# Side-chain substitutions in a minibinder against an actinomycete response regulatory domain

A binder for this site must cover a helical surface that mixes aliphatic side chains with acidic and polar ones. Burying the nonpolar groups is favorable, but polar groups stripped of water need new partners. The target is a response regulatory domain-containing protein from Actinomycetes, possibly a single domain of it, and the binder has 72 residues. All structures and binding effects described here are computed rather than measured, and may be mistaken.

Target sequence: MFGGGPATTTGAADRAGTDWVMNRTPPPRLRVLVADDNPVIGDALRALLDSEPDIEVVAVALDAGEAVALAELLSPEVAVLDVRIPGGGGAWMAREIRRRVPHTRLMAFSAHSDTRSIAQMASAGVTEYLVKGSPNTEIVAAIRRVCANSANGTE

Starting binder: MPRSRLRRRRRFLRRRATGTPAERRRARIANMAEVATAYFGPEVERELRRLDDDERERRARELLDLALREAA

In silico complex, binder last:
């Protein structure tokens, strides 16, 4: 008997996937953390982003401390950060994630478009800034853009 | 405390990981519809149930965009 009979199919997708990997390899999904204290925002973003074939929301954090902890635990490719989040604020959260998980790309998603809020997040290393109310296609584009820029193109 | 954190993670993964492409699409539509219904109320569930998959997906996305704008 093969070892681990009921653990049978760790390779089932791998098995079938050998054929489709050569022709239909799915792109790696961008793993996204959302940090926003409004559960409607978090739930709606999760549903919308998960509907994209190349994006997966791995967690939604409701405060800055939770966001930092989840980023450290899950190592997402992107964190989408509310600027006015309780438990430390968006700039503190951004700095902590950058310190603990330097590979995670950051973008802001904020109800605030004033120059002070933008400058605060930029000083924390967050230069991709999107205002709430933008169409979901702009949110998706921003996520893809911050990940593309991680190649640090000398180009 | 730890139990709720664990359940949320498993729920996300389960909804995304199963099925053929058609089944995964239906799951994504169902997830959007569930969120739209939670935000706008049970009348939305009835509205979305009467639509075919293409119309339901389009309408659910529209409702979630509206919810994001209103919640902002």
């Amino acid at each position: 008997m093969f070892g681990g009979g009921p653990a049978t199919t760790t390779g089932a997708a791998d098995r079938a996937g050998t054929d489709w990997v050569m022709n239909r390899t799915p792109p790696p999904r961008l793993r996204v953390l959302v940090a926003d204290d409004n559960p409607v925002i978090g739930d709606a973003l999760r549903a919308l982003l998960d509907s994209e074939p190349d994006i997966e929301v791995v967690a939604v954090a409701l405060d800055a401390g939770e966001a930092v902890a989840l980023a450290e635990l899950l190592s997402p490719e992107v964190a989408v950060l509310d600027v006015r989040i309780p438990g430390g604020g968006g700039a503190w959260m951004a700095r902590e994630i950058r310190r603990r998980v330097p590979h995670t790309r950051l973008m802001a998603f904020s109800a605030h478009s004033d120059t002070r809020s933008i400058a605060q997040m930029a000083s924390a290393g967050v230069t991709e800034y999107l205002v709430k109310g933008s169409p979901n296609t702009e949110i998706v584009a921003a996520i893809r853009r911050v990940c593309a820029n991680s190649a640090n193109g000398t180009e | 405390m730890p139990r709720s954190r664990l359940r949320r993670r498993r729920r996300f993964l389960r909804r995304r990981a199963t099925g053929t492409p058609a089944e995964r699409r239906r799951a994504r539509i169902a997830n959007m519809a569930e969120v739209a219904t939670a935000y706008f109320g049970p009348e939305v569930e009835r509205e979305l149930r009467r639509l075919d998959d293409d119309e339901r997906e389009r309408r659910a996305r529209e409702l979630l965009d509206l919810a994001l704008r209103e919640a902002a």

At the outset, the binder's second helix lies against target residues from Val40 to Ser51, while its fourth, C-terminal helix meets Ile41, Ala44, Leu45, Leu48 and the region around Asn136. Each step is compared with the parent sequence, meaning the best design so far.

## L64Y + L68V

As for L64Y + L68V, the binder is predicted to end up binding far worse. In the parent's fourth helix, Leu64 rests on target Leu48, and Leu68 on target Ile41, Ala44 and Leu45. The variant has no reliable pose. Tyrosine may crowd this surface, while the shorter, β-branched valine may underfill it, but their effects cannot be separated. Neither is kept.

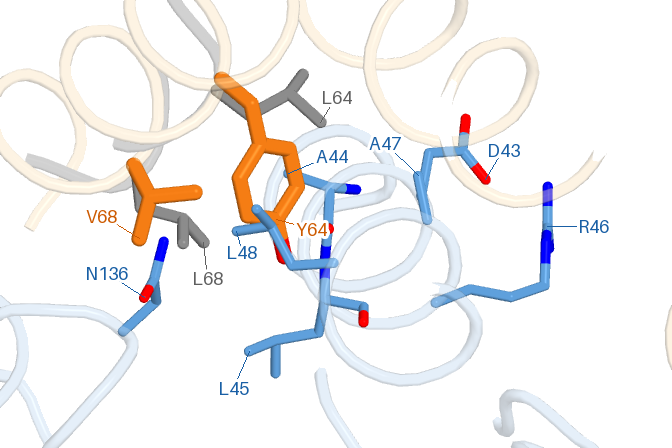
L64Y + L68V laid onto the earlier pose near target Ala44, Leu45 and Leu48, with old side chains gray, new ones orange and target residues blue. Dashes in these pictures mark polar contacts in a single prediction; the text follows the consensus of the predictions, so the two can differ.

## R61K

Given R61K, the model would expect greatly improved binding. Arg61, in the binder's fourth helix, hydrogen-bonds to target Ser51, whereas Lys61 lies against target Leu48 and forms a salt bridge with Glu52. The pose shifts, adding contacts from binder Leu64 to target Ala44 and from binder Asp65 to target Pro135. Lysine probably suits this boundary because its methylenes cover a nonpolar residue while its amine reaches an acidic one. This variant becomes the parent sequence.

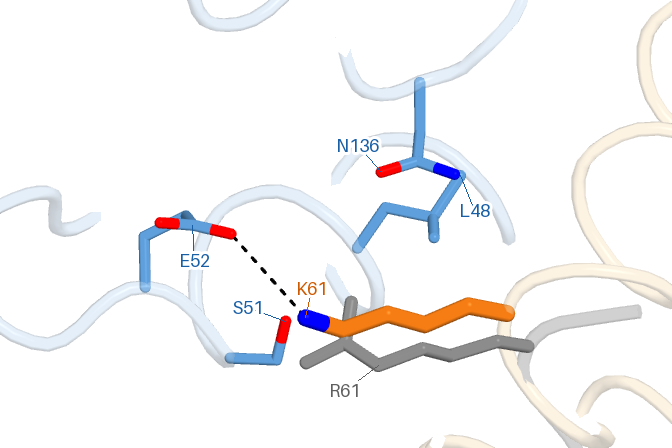
R61K with target Leu48, Ser51, Glu52 and Asn136.

## L13H + D65S

When L13H + D65S is put into the binder, predicted affinity falls sharply. Loop position 13 has no lasting target contact with either residue. In the fourth helix, Asp65 sits against target Pro135 and Asn136 and hydrogen-bonds to Asn136, including its backbone. Ser65 only grazes this region, and the pose moves. The lost hydrogen bonds are the likelier cause, although L13H may contribute. The pair is discarded.

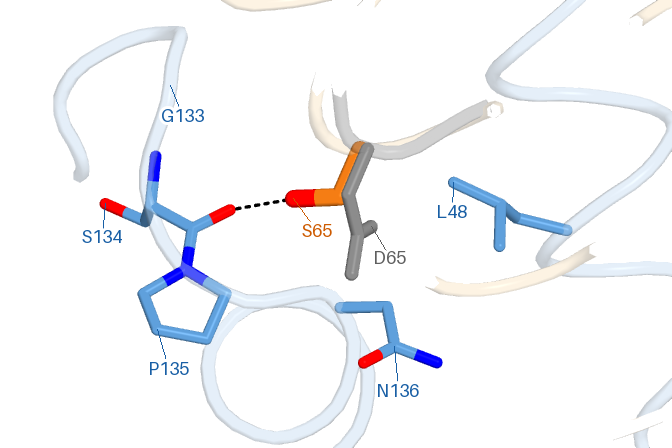
D65S with target Leu48 and the stretch from Gly133 to Asn136.

## Y39L + A67L

With Y39L + A67L, modelled binding ends up much weaker. The parent's Tyr39, in the second helix, leans on target Val40, which Ala67 in the fourth helix just brushes. No dependable pose emerges for the variant. Losing the aromatic ring or crowding Val40 could be responsible, and the parent sequence stands.

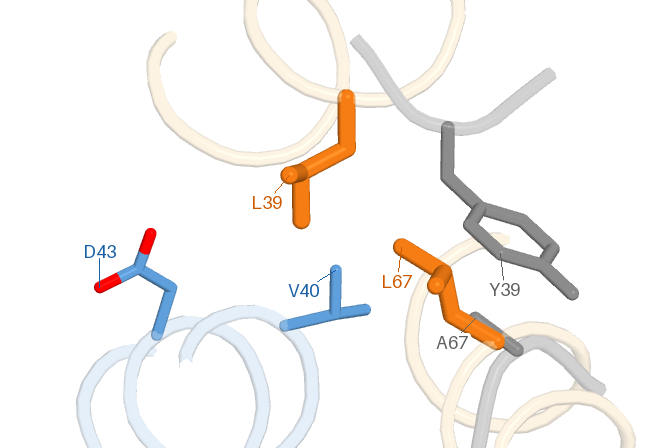
Y39L + A67L with target Val40 and Asp43.

## R5S

Given R5S, the model would expect essentially unaltered binding. Neither arginine nor serine at this position in the binder's first helix holds a target contact, so the charge appears dispensable. Arg5 stays.

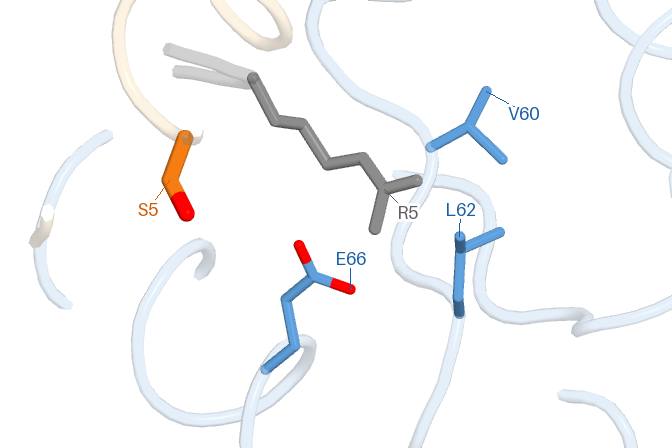
R5S with target Val60, Leu62 and Glu66.

## A71M + A72W

When A71M + A72W enters the binder, predicted affinity drops steeply. Ala71 closes the fourth helix against target Val40 and Ile41, and the terminal Ala72 touches target Lys132. The variant cannot be placed with confidence. One or both larger side chains may exceed the available room, and both are dropped.

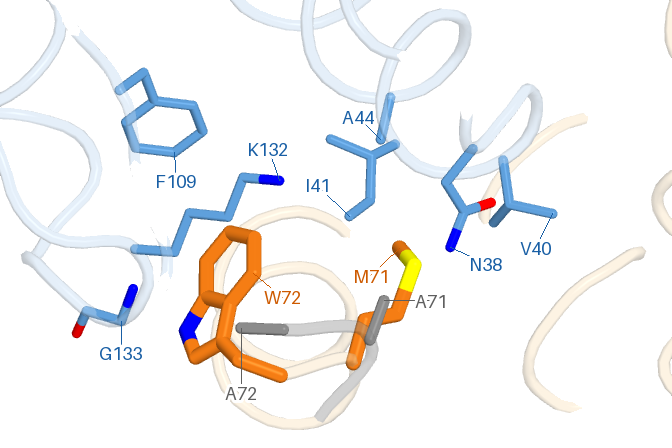
A71M + A72W with target Asn38, Val40, Ile41 and Lys132.

## R9M

As for R9M, the binder is predicted to bind worse. Arg9, in the first helix, hydrogen-bonds to the backbone of target Val60. Methionine has no side-chain donor and makes no stable contact, and the pose changes. Loss of this peripheral bond plausibly explains the decline, so Arg9 is retained.

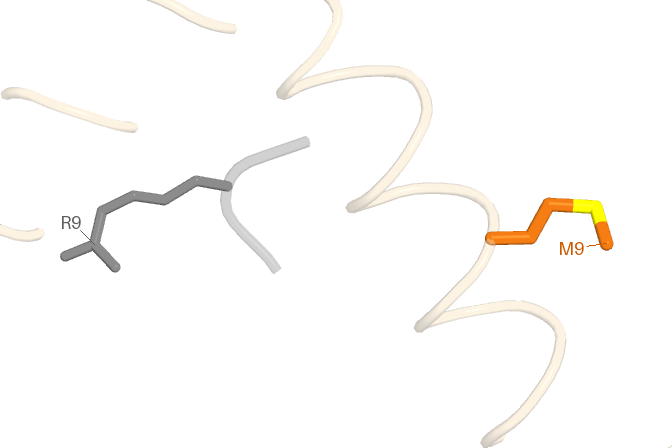
R9M, with the old binder laid onto the new pose and no target residue close enough to draw.

## A72Y

Given A72Y, the model would expect greatly diminished binding. Like the terminal alanine, Tyr72 touches target Lys132, and it also reaches Ile41. However, the pose shifts and binder Asp65 loses a hydrogen bond to target Asn136. Accommodating the ring seems to cost more than its extra contact returns. The parent sequence is unchanged.

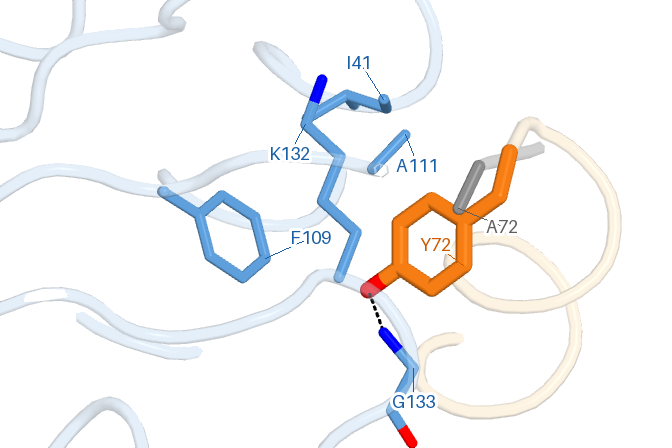
A72Y with target Ile41, Phe109 and Lys132.

## R7K + A67L

When R7K + A67L is introduced, predicted affinity rises. Position 7, in the first helix, has no persistent target contact before or after. Where Ala67 merely skims target Val40, Leu67 packs against both Val40 and Ala44. Binder Leu64 also gains target Ala47, and binder Leu68 gains target Leu48.

Fuller hydrophobic coverage by Leu67 is the likely explanation, although it is not isolated from R7K. The result also suggests that the loss with Y39L + A67L arose from removing Tyr39, or from that particular combination. Both substitutions pass into the parent sequence.

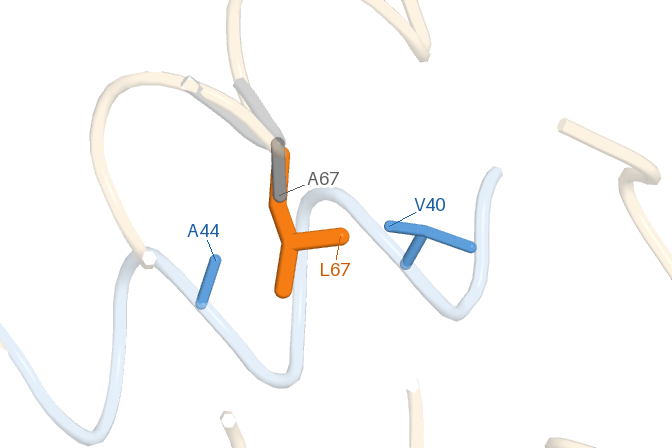
A67L with target Val40 and Ala44.

## L13R

With L13R, the binder is predicted to bind about as well as before. Neither side chain at this loop position engages the target steadily. Leu13 stays, and this tolerance adds some support to D65S as the source of the earlier loss with L13H + D65S.

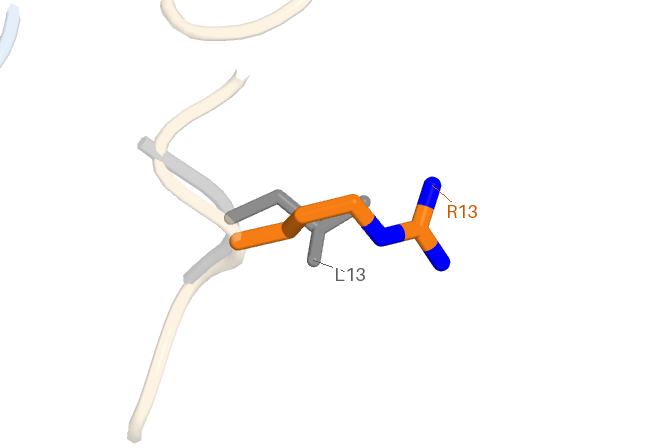
L13R, with no target residue close enough to draw.

## L68S

Given L68S, the model would expect severely diminished binding. Binder Leu68 spans target Ile41, Ala44, Leu45 and Leu48, whereas Ser68 makes only glancing contact with the first two, in an altered pose. A small polar side chain presumably leaves this hydrophobic patch unfilled. The substitution is rejected.

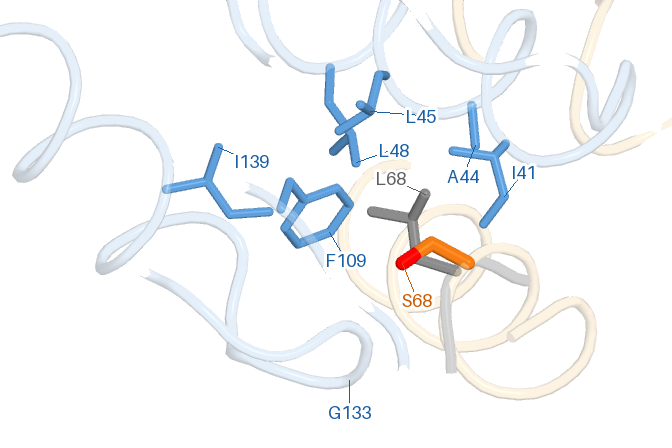
L68S with target Ile41, Ala44, Leu45 and Leu48.

## R14I + L68A

When R14I + L68A is put into the binder, predicted affinity falls a long way. Loop residue Arg14 only brushes target Asp50 and Glu56, while Leu68 occupies the hydrophobic patch. The variant yields no trustworthy pose and is set aside. R14I may contribute, but valine, serine and alanine at position 68 all accompany large losses, which suggests that leucine's reach matters as well as its nonpolar character.

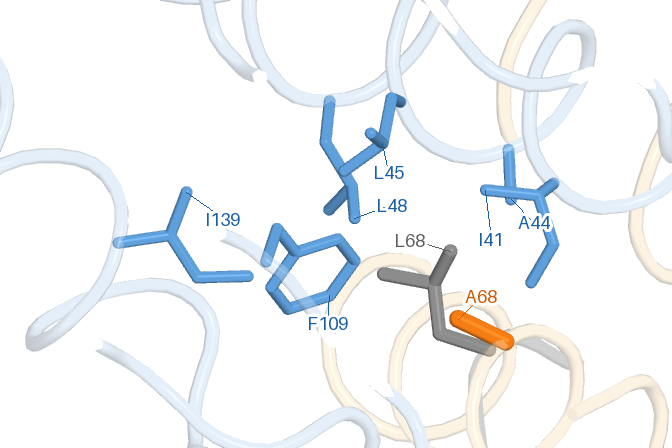
L68A with target Ile41, Ala44, Leu45 and Leu48.

## A17I

As for A17I, modelled binding ends up about the same. This loop position has no sustained target contact with either residue. The pose shifts and binder Leu64 leaves target Ala44, apparently at little cost. Ala17 is kept.

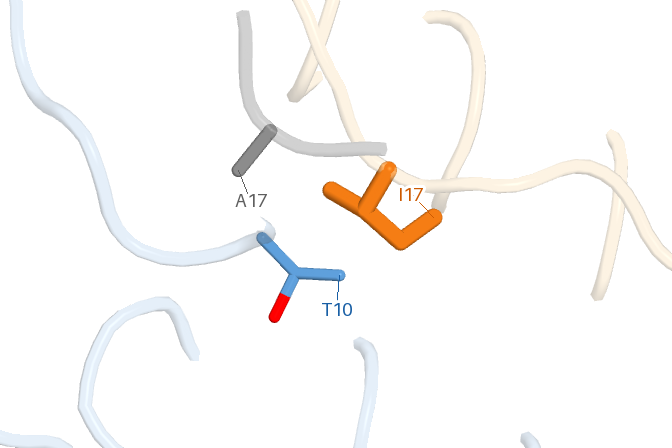
A17I with target Thr10.

## K61S

Given K61S, the model would expect a large reduction in binding. Binder Lys61 lies against target Leu48 and Asn136 and pairs with Glu52, while Ser61 offers only a hydrogen bond to Asn136. In the shifted pose, binder Arg28 loses its bond to the backbone of target Ser51, and binder Met32 leaves target Ala47 and Ser51. New contacts from binder Asn31 and Ala72, to target Ala47 and Ala111 respectively, evidently do not compensate.

Since arginine also fares much worse here, positive charge alone seems insufficient, and lysine's particular geometry probably matters. Lys61 remains.

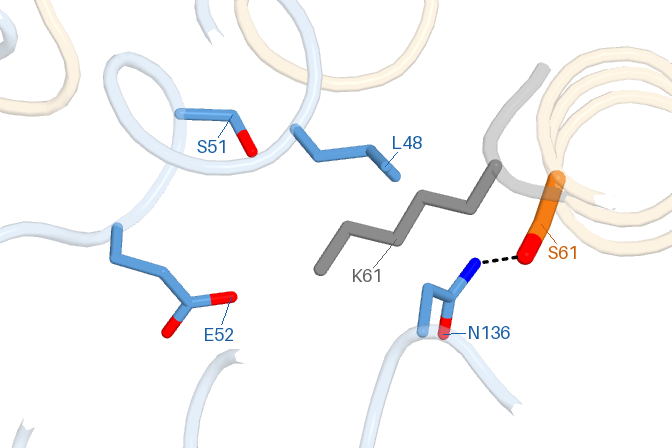
K61S with target Leu48, Ser51, Glu52 and Asn136.

## R24L + A72Y

When R24L + A72Y is introduced, predicted affinity falls markedly. Position 24, in the second helix, has no stable target contact either way. Tyr72 gives up alanine's contact with target Lys132 and finds no lasting replacement. As the pose moves, binder Lys61 leaves target Asn136, binder Leu64 leaves target Ala44, and the backbone hydrogen bond from binder Ala71 to target Asn38 breaks. The large loss with A72Y alone suggests that tyrosine could account for this result. Neither substitution is kept.

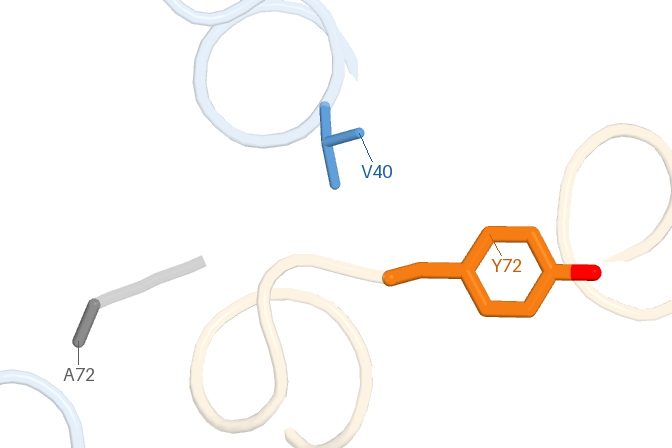
A72Y near target Val40, with the old binder laid onto the new pose.

## A71V

With A71V, the binder is predicted to end up binding worse. Ala71 fits against target Val40 and Ile41, with its backbone hydrogen-bonded to Asn38, whereas Val71 retains only Ile41. The pose shifts, separating binder Tyr39 from target Asp43, its hydrogen-bond partner, and binder Leu64 from target Ala44. Gains elsewhere, including a bond from binder Arg69 to the backbone of target Gly133, do not offset this. Valine's extra bulk probably prevents the helix end from seating closely, and Ala71 stays.

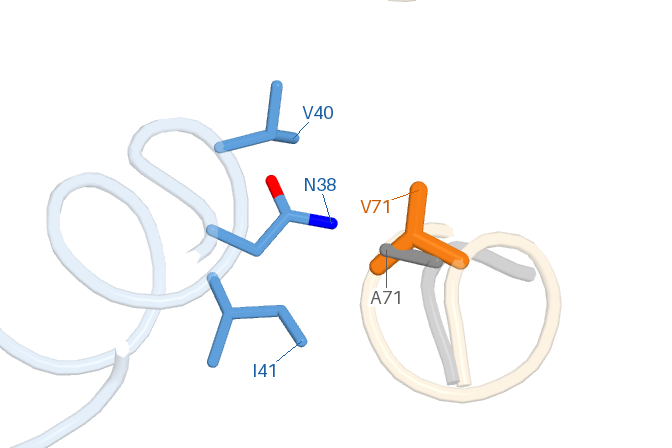
A71V with target Asn38, Val40 and Ile41.

## The resulting design

The best design carries R7K + R61K + A67L. It is predicted to bind far better than the starting binder, with a confidently modelled interface.

Final binder: MPRSRLKRRRRFLRRRATGTPAERRRARIANMAEVATAYFGPEVERELRRLDDDERERRAKELLDLLLREAA

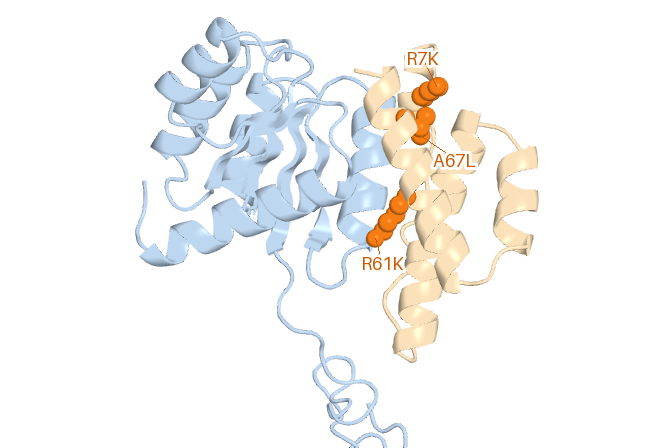
The final complex, with the target pale blue, the binder pale orange and the side chains that differ from the start as orange spheres.

## What the target asks of a binder

The predictions favor a leucine-rich face on the binder's fourth helix. Leu68 covers target Ile41, Ala44, Leu45 and Leu48, flanked by Leu64 and Leu67, although neither neighbor is tested alone. At the polar rim, they favor Lys61, which joins packing on target Leu48 to a salt bridge with Glu52, and probably Asp65, which hydrogen-bonds to target Asn136.

On the second helix, Tyr39 appears worth preserving, with its ring on target Val40 and a hydrogen bond to Asp43. Binder Arg28, Met32 and Val35 complete this face but are untested. Further out, Arg9 is preferred to methionine, while positions 5, 13 and 17 tolerate the single substitutions tried without benefit.

The predictions argue against shortening the side chain at 68, replacing Lys61 with arginine or serine, and adding bulk at 71 or 72, where alanine appears to let the binder's C-terminus lie close against the target.